Scientist: The target is a DUF1330 domain-containing protein from Candidatus Pelagibacter sp.: MTKGYMVADLHVRDKEGLEKFRKMAKPILEEYGGKALVRTPNAEAREGKKTGVVVVIEFESMDQARKCYELEAYQVAKAVRDKACDTDLFLAEGV

Our starting design is a 90-residue minibinder: NNGLTLEEVRAKVERRIKNARSIGGLLEEATSAEEVRDSEVMFAFFLRRMKERKENASSEEQRELYEDALEEIERIKEEARRERERRRNQ

Predicted starting complex, target first:
């Protein structure tokens, strides 16, 4: 079974708001088997435009990643994040 | 659920209680109805997931850990509500 990935680039406008989002989102991600493989404000920009906080979270499957993203609790956390950050977020299946 | 050792359940429970305390802090500081509702959605998520884990526990010892966690998370929520109300009345 291929893994599922939540991949994001967060351009933070409000650090306190991001911290609130993290407190809310962390337990949700963990309950759905999300494992943070990358979470860094210091990604090395080699090509492209992305310079924010880079996040990669691995799930057991795309189905788990989708279920987690679609939870009411996650969507509430997402609304908090969206007030604090400009976010590009993708769900992608692994090889 | 199935296949977790008693120590793995204990660690998971402790982590969720820590998370619940963190959300309790947000509730204590909430200044809008929206922020209160957000915290309540989080507590509802914790409680629902813990109840599901208790229902699917593979031993009585594991079930008791989940039951104790449910009680503690409820206490955290109620304490945070009382603290928020206390702060608003000062």

How does it sit?

Colleague: Two binder helices lie against a mostly helical patch. The first contributes R15, R16, N19, I23 and L26. From the second, V41, M42, F45 and F46 cover target M24, P27, I28, Y32, A73 and V76. Binder R16, R49 and R53 form salt bridges with target E31. All structures and binding effects here are computed and may be mistaken.

Scientist: Does editing L to D at position 26, D to V at 38 and R to F at 48 make the binder less effective?

Colleague: Yes, far less, by prediction. D26 trades packing on target K20 for a salt bridge to K23, and V38 adds target M24, but binder I23 loses M24 and E34 loses target K83. No single edit can be blamed.

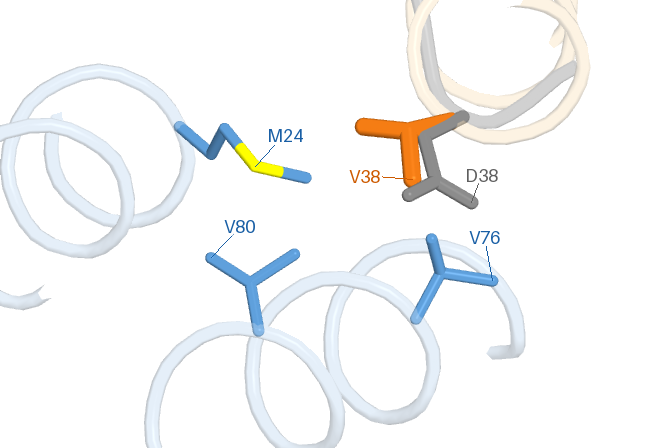
D to V at position 38 near target M24, V76 and V80, with the old side chain gray, the new orange and the target blue. The close-ups each come from a single predicted structure, whose polar contacts are dashed; only those that persist from model to model count as bonds in the text.

Scientist: True or false: F to H at position 45 would boost affinity.

Colleague: False; predicted affinity falls. Histidine hydrogen-bonds to target E31 but gives up I28 and Y32, probably because the smaller, polar ring covers them poorly.

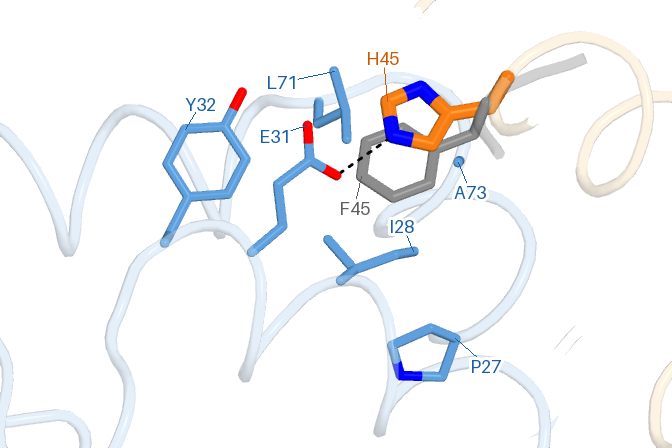
F to H at position 45, with target I28, E31 and Y32.

Scientist: Summarise the consequence of L to V at position 26, R to M at 48 and R to N at 53.

Colleague: Reduced binding is predicted. V26 still touches target K20, but M48 finds no steady partner and N53 loses the bridge to target E31, one possible cost.

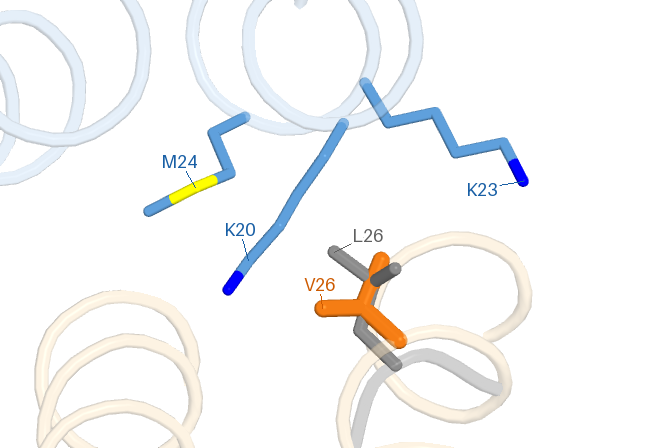
L to V at position 26, with target K20, K23 and M24.

Scientist: Tell me what F to I at position 45 does to affinity.

Colleague: It lowers predicted affinity sharply, leaving no reliable pose. A branched side chain presumably cannot replace the flat ring against target I28 and Y32.

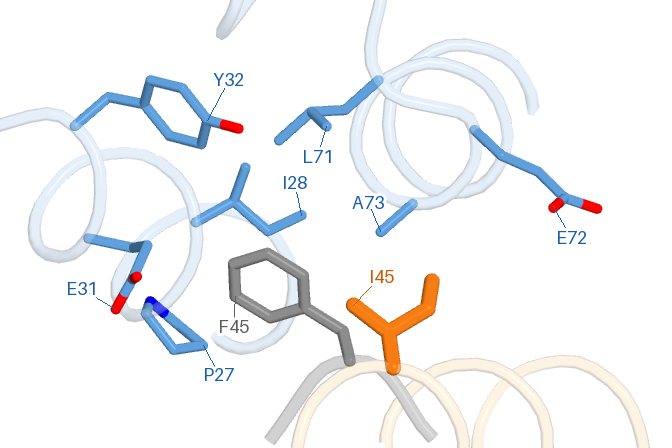
F to I at position 45, with target I28, Y32 and A73.

Scientist: With R to K at position 49, should we expect improvement?

Colleague: No, expect no meaningful change. Lysine rests against target E31 without arginine's salt bridge or backbone hydrogen bond, so those seem dispensable. The parent sequence stays.

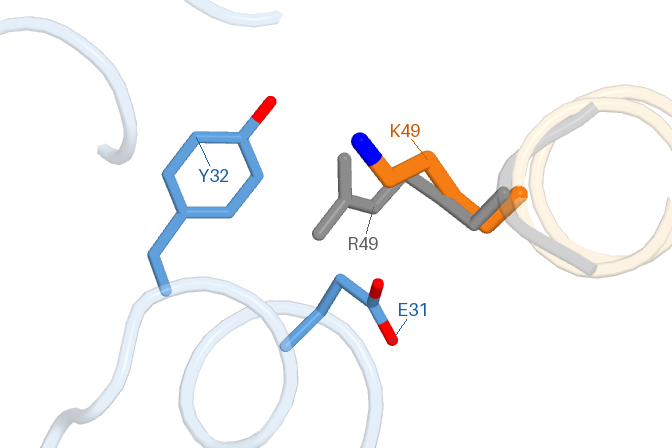
R to K at position 49, with target E31 and Y32.

Scientist: Would ordering R to K at position 53 give me a better binder?

Colleague: No, a worse one, as modelled. The shorter lysine only grazes target E31, and binder R16 loses its bridge to target E30. Charge alone appears insufficient here.

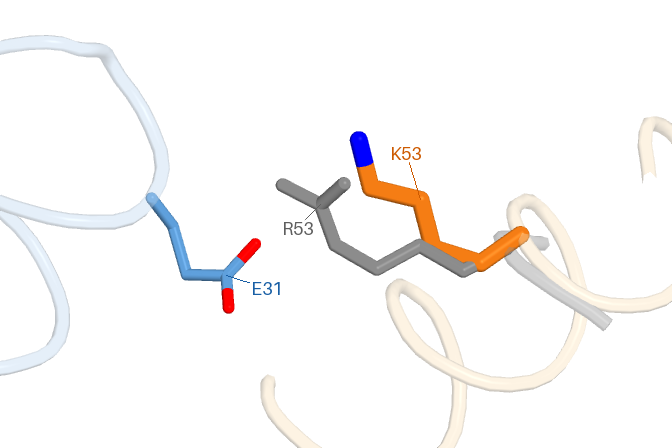
R to K at position 53, with target E31.

Scientist: Do R to Q at position 15, E to R at 35 and F to Y at 46 weaken binding?

Colleague: Yes, greatly, in the prediction, and no convincing pose emerges. The original residues meet target E30, K20 and P27, respectively. R35 might repel K20, but that edit is not isolated.

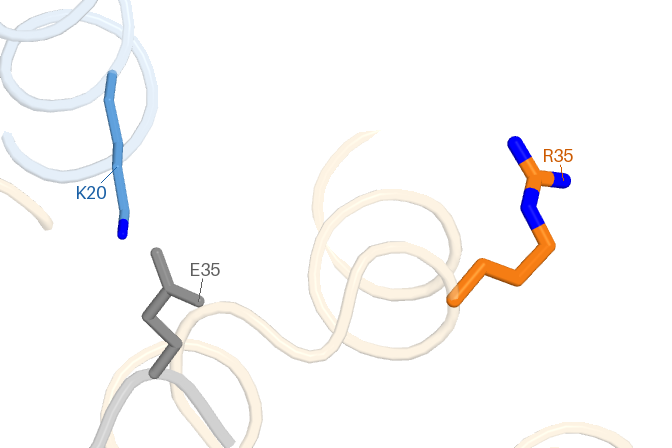
E to R at position 35 near target K20, overlaid on the parent's pose.

Scientist: True or false: E to D at position 35, F to I at 45 and R to H at 49 would raise affinity.

Colleague: False; computed affinity drops steeply. The pose shifts. D35 keeps the bridge to target K20, but I45 touches only target E72 and A73, and H49 loses E31.

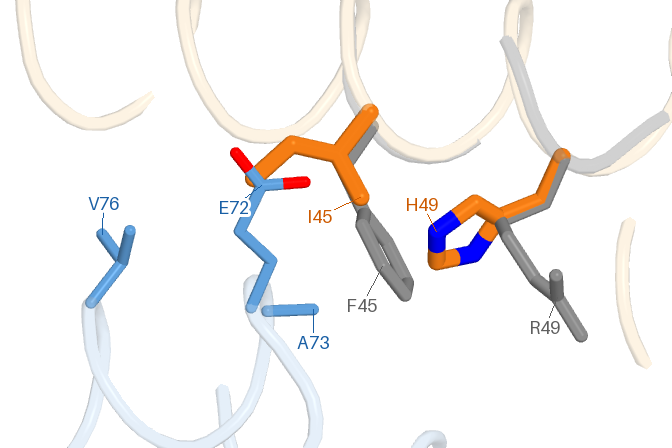
F to I at position 45 and R to H at 49 near target E72, A73 and V76, with the old binder overlaid on the new pose.

Scientist: What is the consequence of F to K at position 45?

Colleague: Much weaker predicted binding, with no dependable pose. A charge probably sits badly against target I28 and A73, even with E31 nearby.

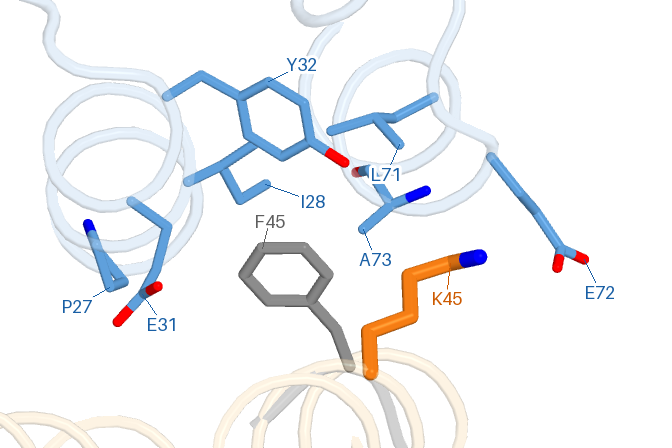
F to K at position 45 near target I28, E31 and A73, overlaid on the parent's pose.

Scientist: What do R to H at position 16, I to W at 23 and E to Q at 35 do to affinity?

Colleague: They leave predicted affinity about level. H16 and Q35 lose their salt bridges, while W23 spans target K23 and M24 and binder D38 takes over target K20, perhaps compensating. We still keep the starting design.

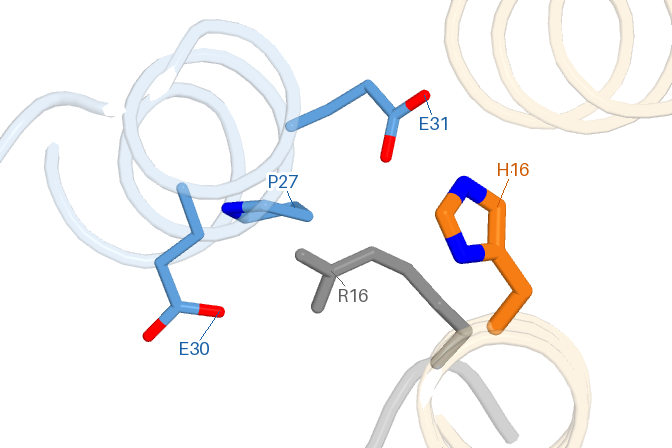
R to H at position 16, with target P27, E30 and E31.

Scientist: If we introduce R to H at position 53, should the binder improve?

Colleague: Yes, improvement is expected. Histidine replaces the salt bridge to target E31 with a hydrogen bond and packing, and binder R49 gains target Y32. Close fit may matter more than charge. This becomes the parent sequence.

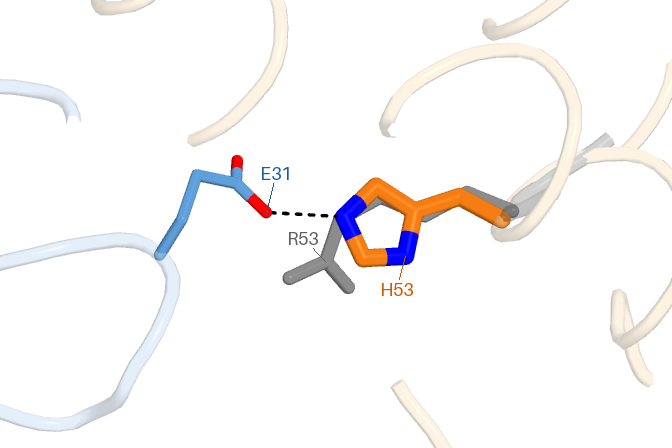
R to H at position 53, with target E31.

Scientist: Would N to V at position 19, E to Q at 35 and F to L at 45 give me a better binder?

Colleague: No, a far worse one is predicted, without a trustworthy pose. In the parent, N19 meets target P27 and E35 meets K20. Losing the F45 ring is a plausible cause, given earlier rounds.

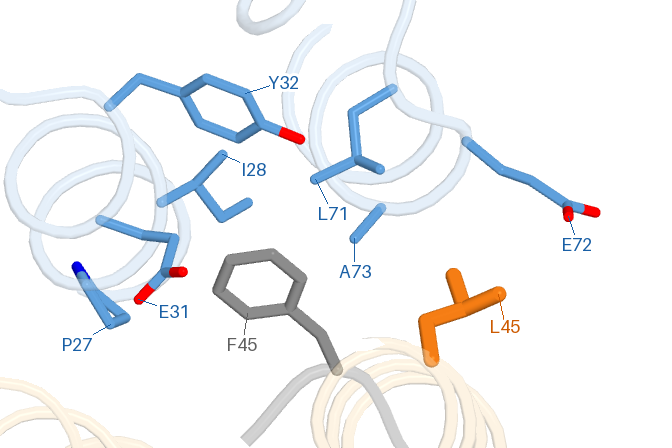
F to L at position 45, with target I28, Y32 and A73.

Scientist: Do L to V at position 26, F to Y at 46 and R to M at 48 make it less effective?

Colleague: Yes, much less, as modelled. V26 extends its contact from target K20 to K23 and M24, and Y46 adds target E31, while binder I23 loses M24. The contacts don't explain so large a decline.

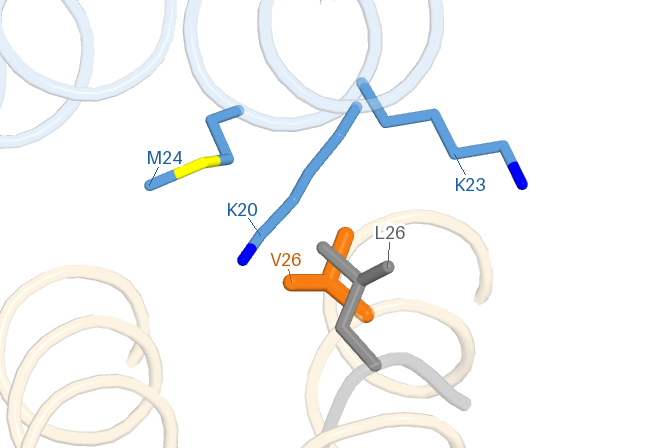
L to V at position 26, with target K20, K23 and M24.

Scientist: True or false: R to K at position 16, D to P at 38 and R to Y at 49 would boost affinity.

Colleague: False; predicted affinity plunges. K16 loses target E30, and Y49 only packs against target E31. P38 gains target M24 and V80, but proline lacks a backbone NH and may distort the helix.

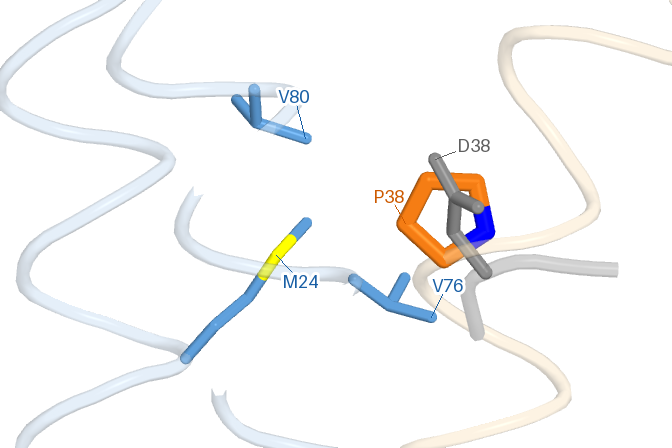
D to P at position 38, with target M24, V76 and V80.

Scientist: Summarise the effect of R to L at position 49.

Colleague: Reduced binding is expected. Leucine touches target E31 without polar bonds, and both it and binder F45 lose target Y32. Lysine also lacks those bonds yet is tolerated, so leucine's branched shape may be the trouble.

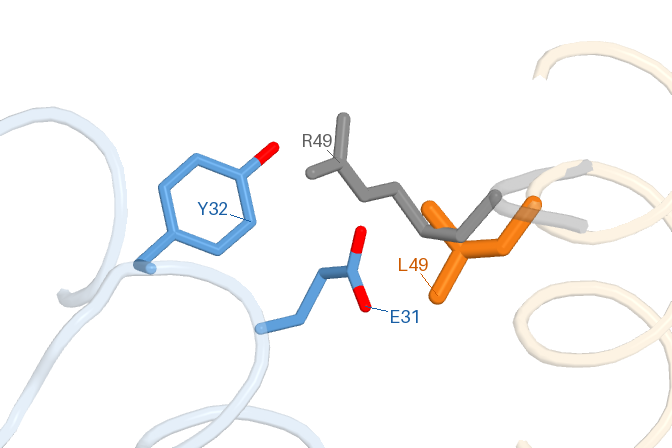
R to L at position 49, with target E31 and Y32.

Scientist: Tell me what I to F at position 23 does.

Colleague: It lowers computed affinity. The ring moves from target M24 to P27, and binder R16 loses its bridge to target E30. Tryptophan retains M24 in a neutral combination, so placement may count more than bulk.

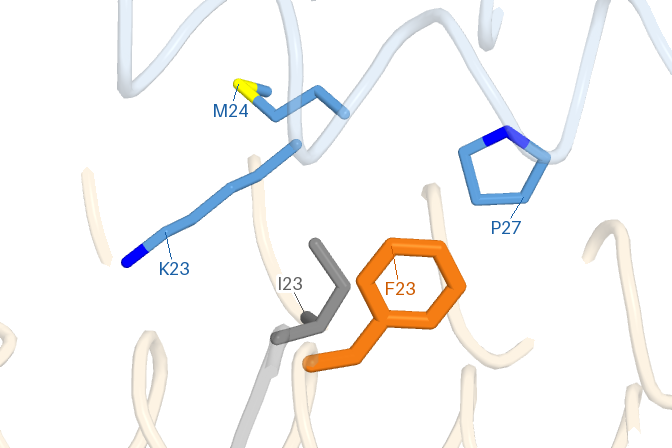
I to F at position 23, with target K23, M24 and P27.

Scientist: Should we expect F to Y at position 45 to help?

Colleague: No, expect a decline. Tyrosine keeps target I28, L71 and A73 but loses E31 and Y32, suggesting that the hydroxyl displaces the ring.

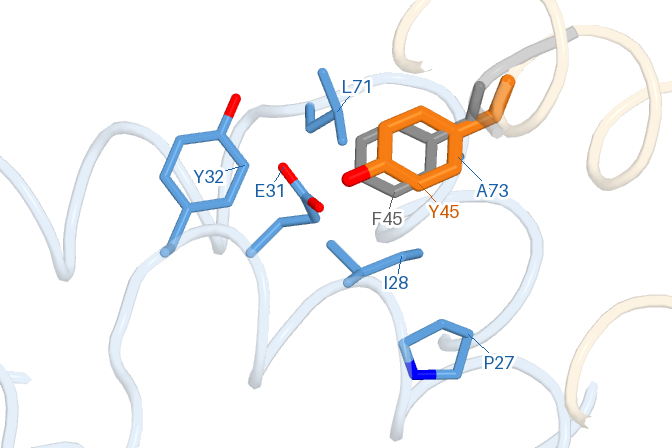
F to Y at position 45, with target I28, E31, Y32, L71 and A73.

Scientist: Would ordering S to E at position 22, S to M at 39 and R to M at 49 give me a better binder?

Colleague: Yes, a better one is predicted, and these edits carry forward. Where the serines make little contact, E22 now lies against target K23 and M39 against M24. M49 keeps only packing on target E31, which gains a bridge from binder K12. The added coverage may help, though the credit cannot be divided.

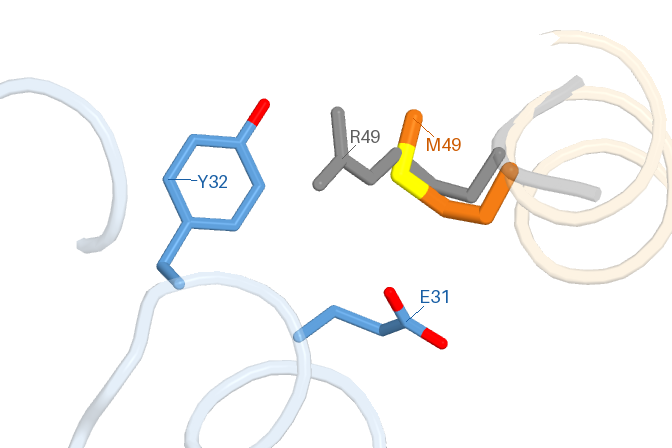
R to M at position 49, with target E31 and Y32.

Scientist: Which design is best overall?

Colleague: That one, combining E22, M39, M49 and H53 in a confidently predicted interface: NNGLTLEEVRAKVERRIKNAREIGGLLEEATSAEEVRDMEVMFAFFLRMMKEHKENASSEEQRELYEDALEEIERIKEEARRERERRRNQ

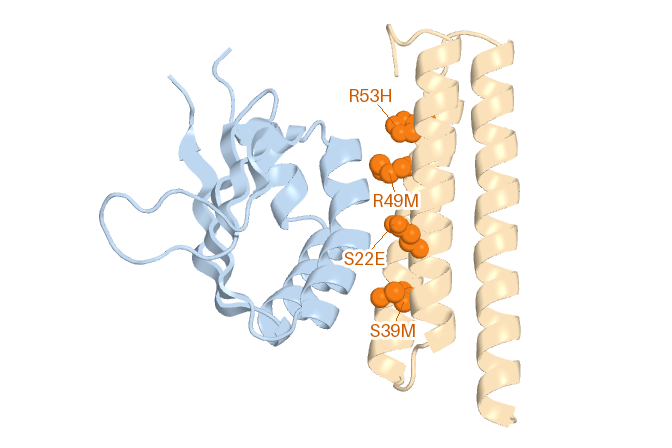
The final complex, with the target pale blue, the binder pale orange and side chains that differ from the start as orange spheres.

Scientist: So what does this target want?

Colleague: The predictions favor a nonpolar centre: binder I23, M39 and M42 against target M24, V41 against A73 and V76, F46 against P27, and especially F45 against I28 and A73. Around it, the best design sets binder K12, R15 and R16 against acidic target E30 and E31, and binder E34 and E35 against target K83 and K20. Beside target E31, the predictions favor histidine at 53 and a long, flexible side chain at 49, apparently with no need for charge. They argue against every tested replacement of F45, and against lysine at 53, leucine at 49 and phenylalanine at 23.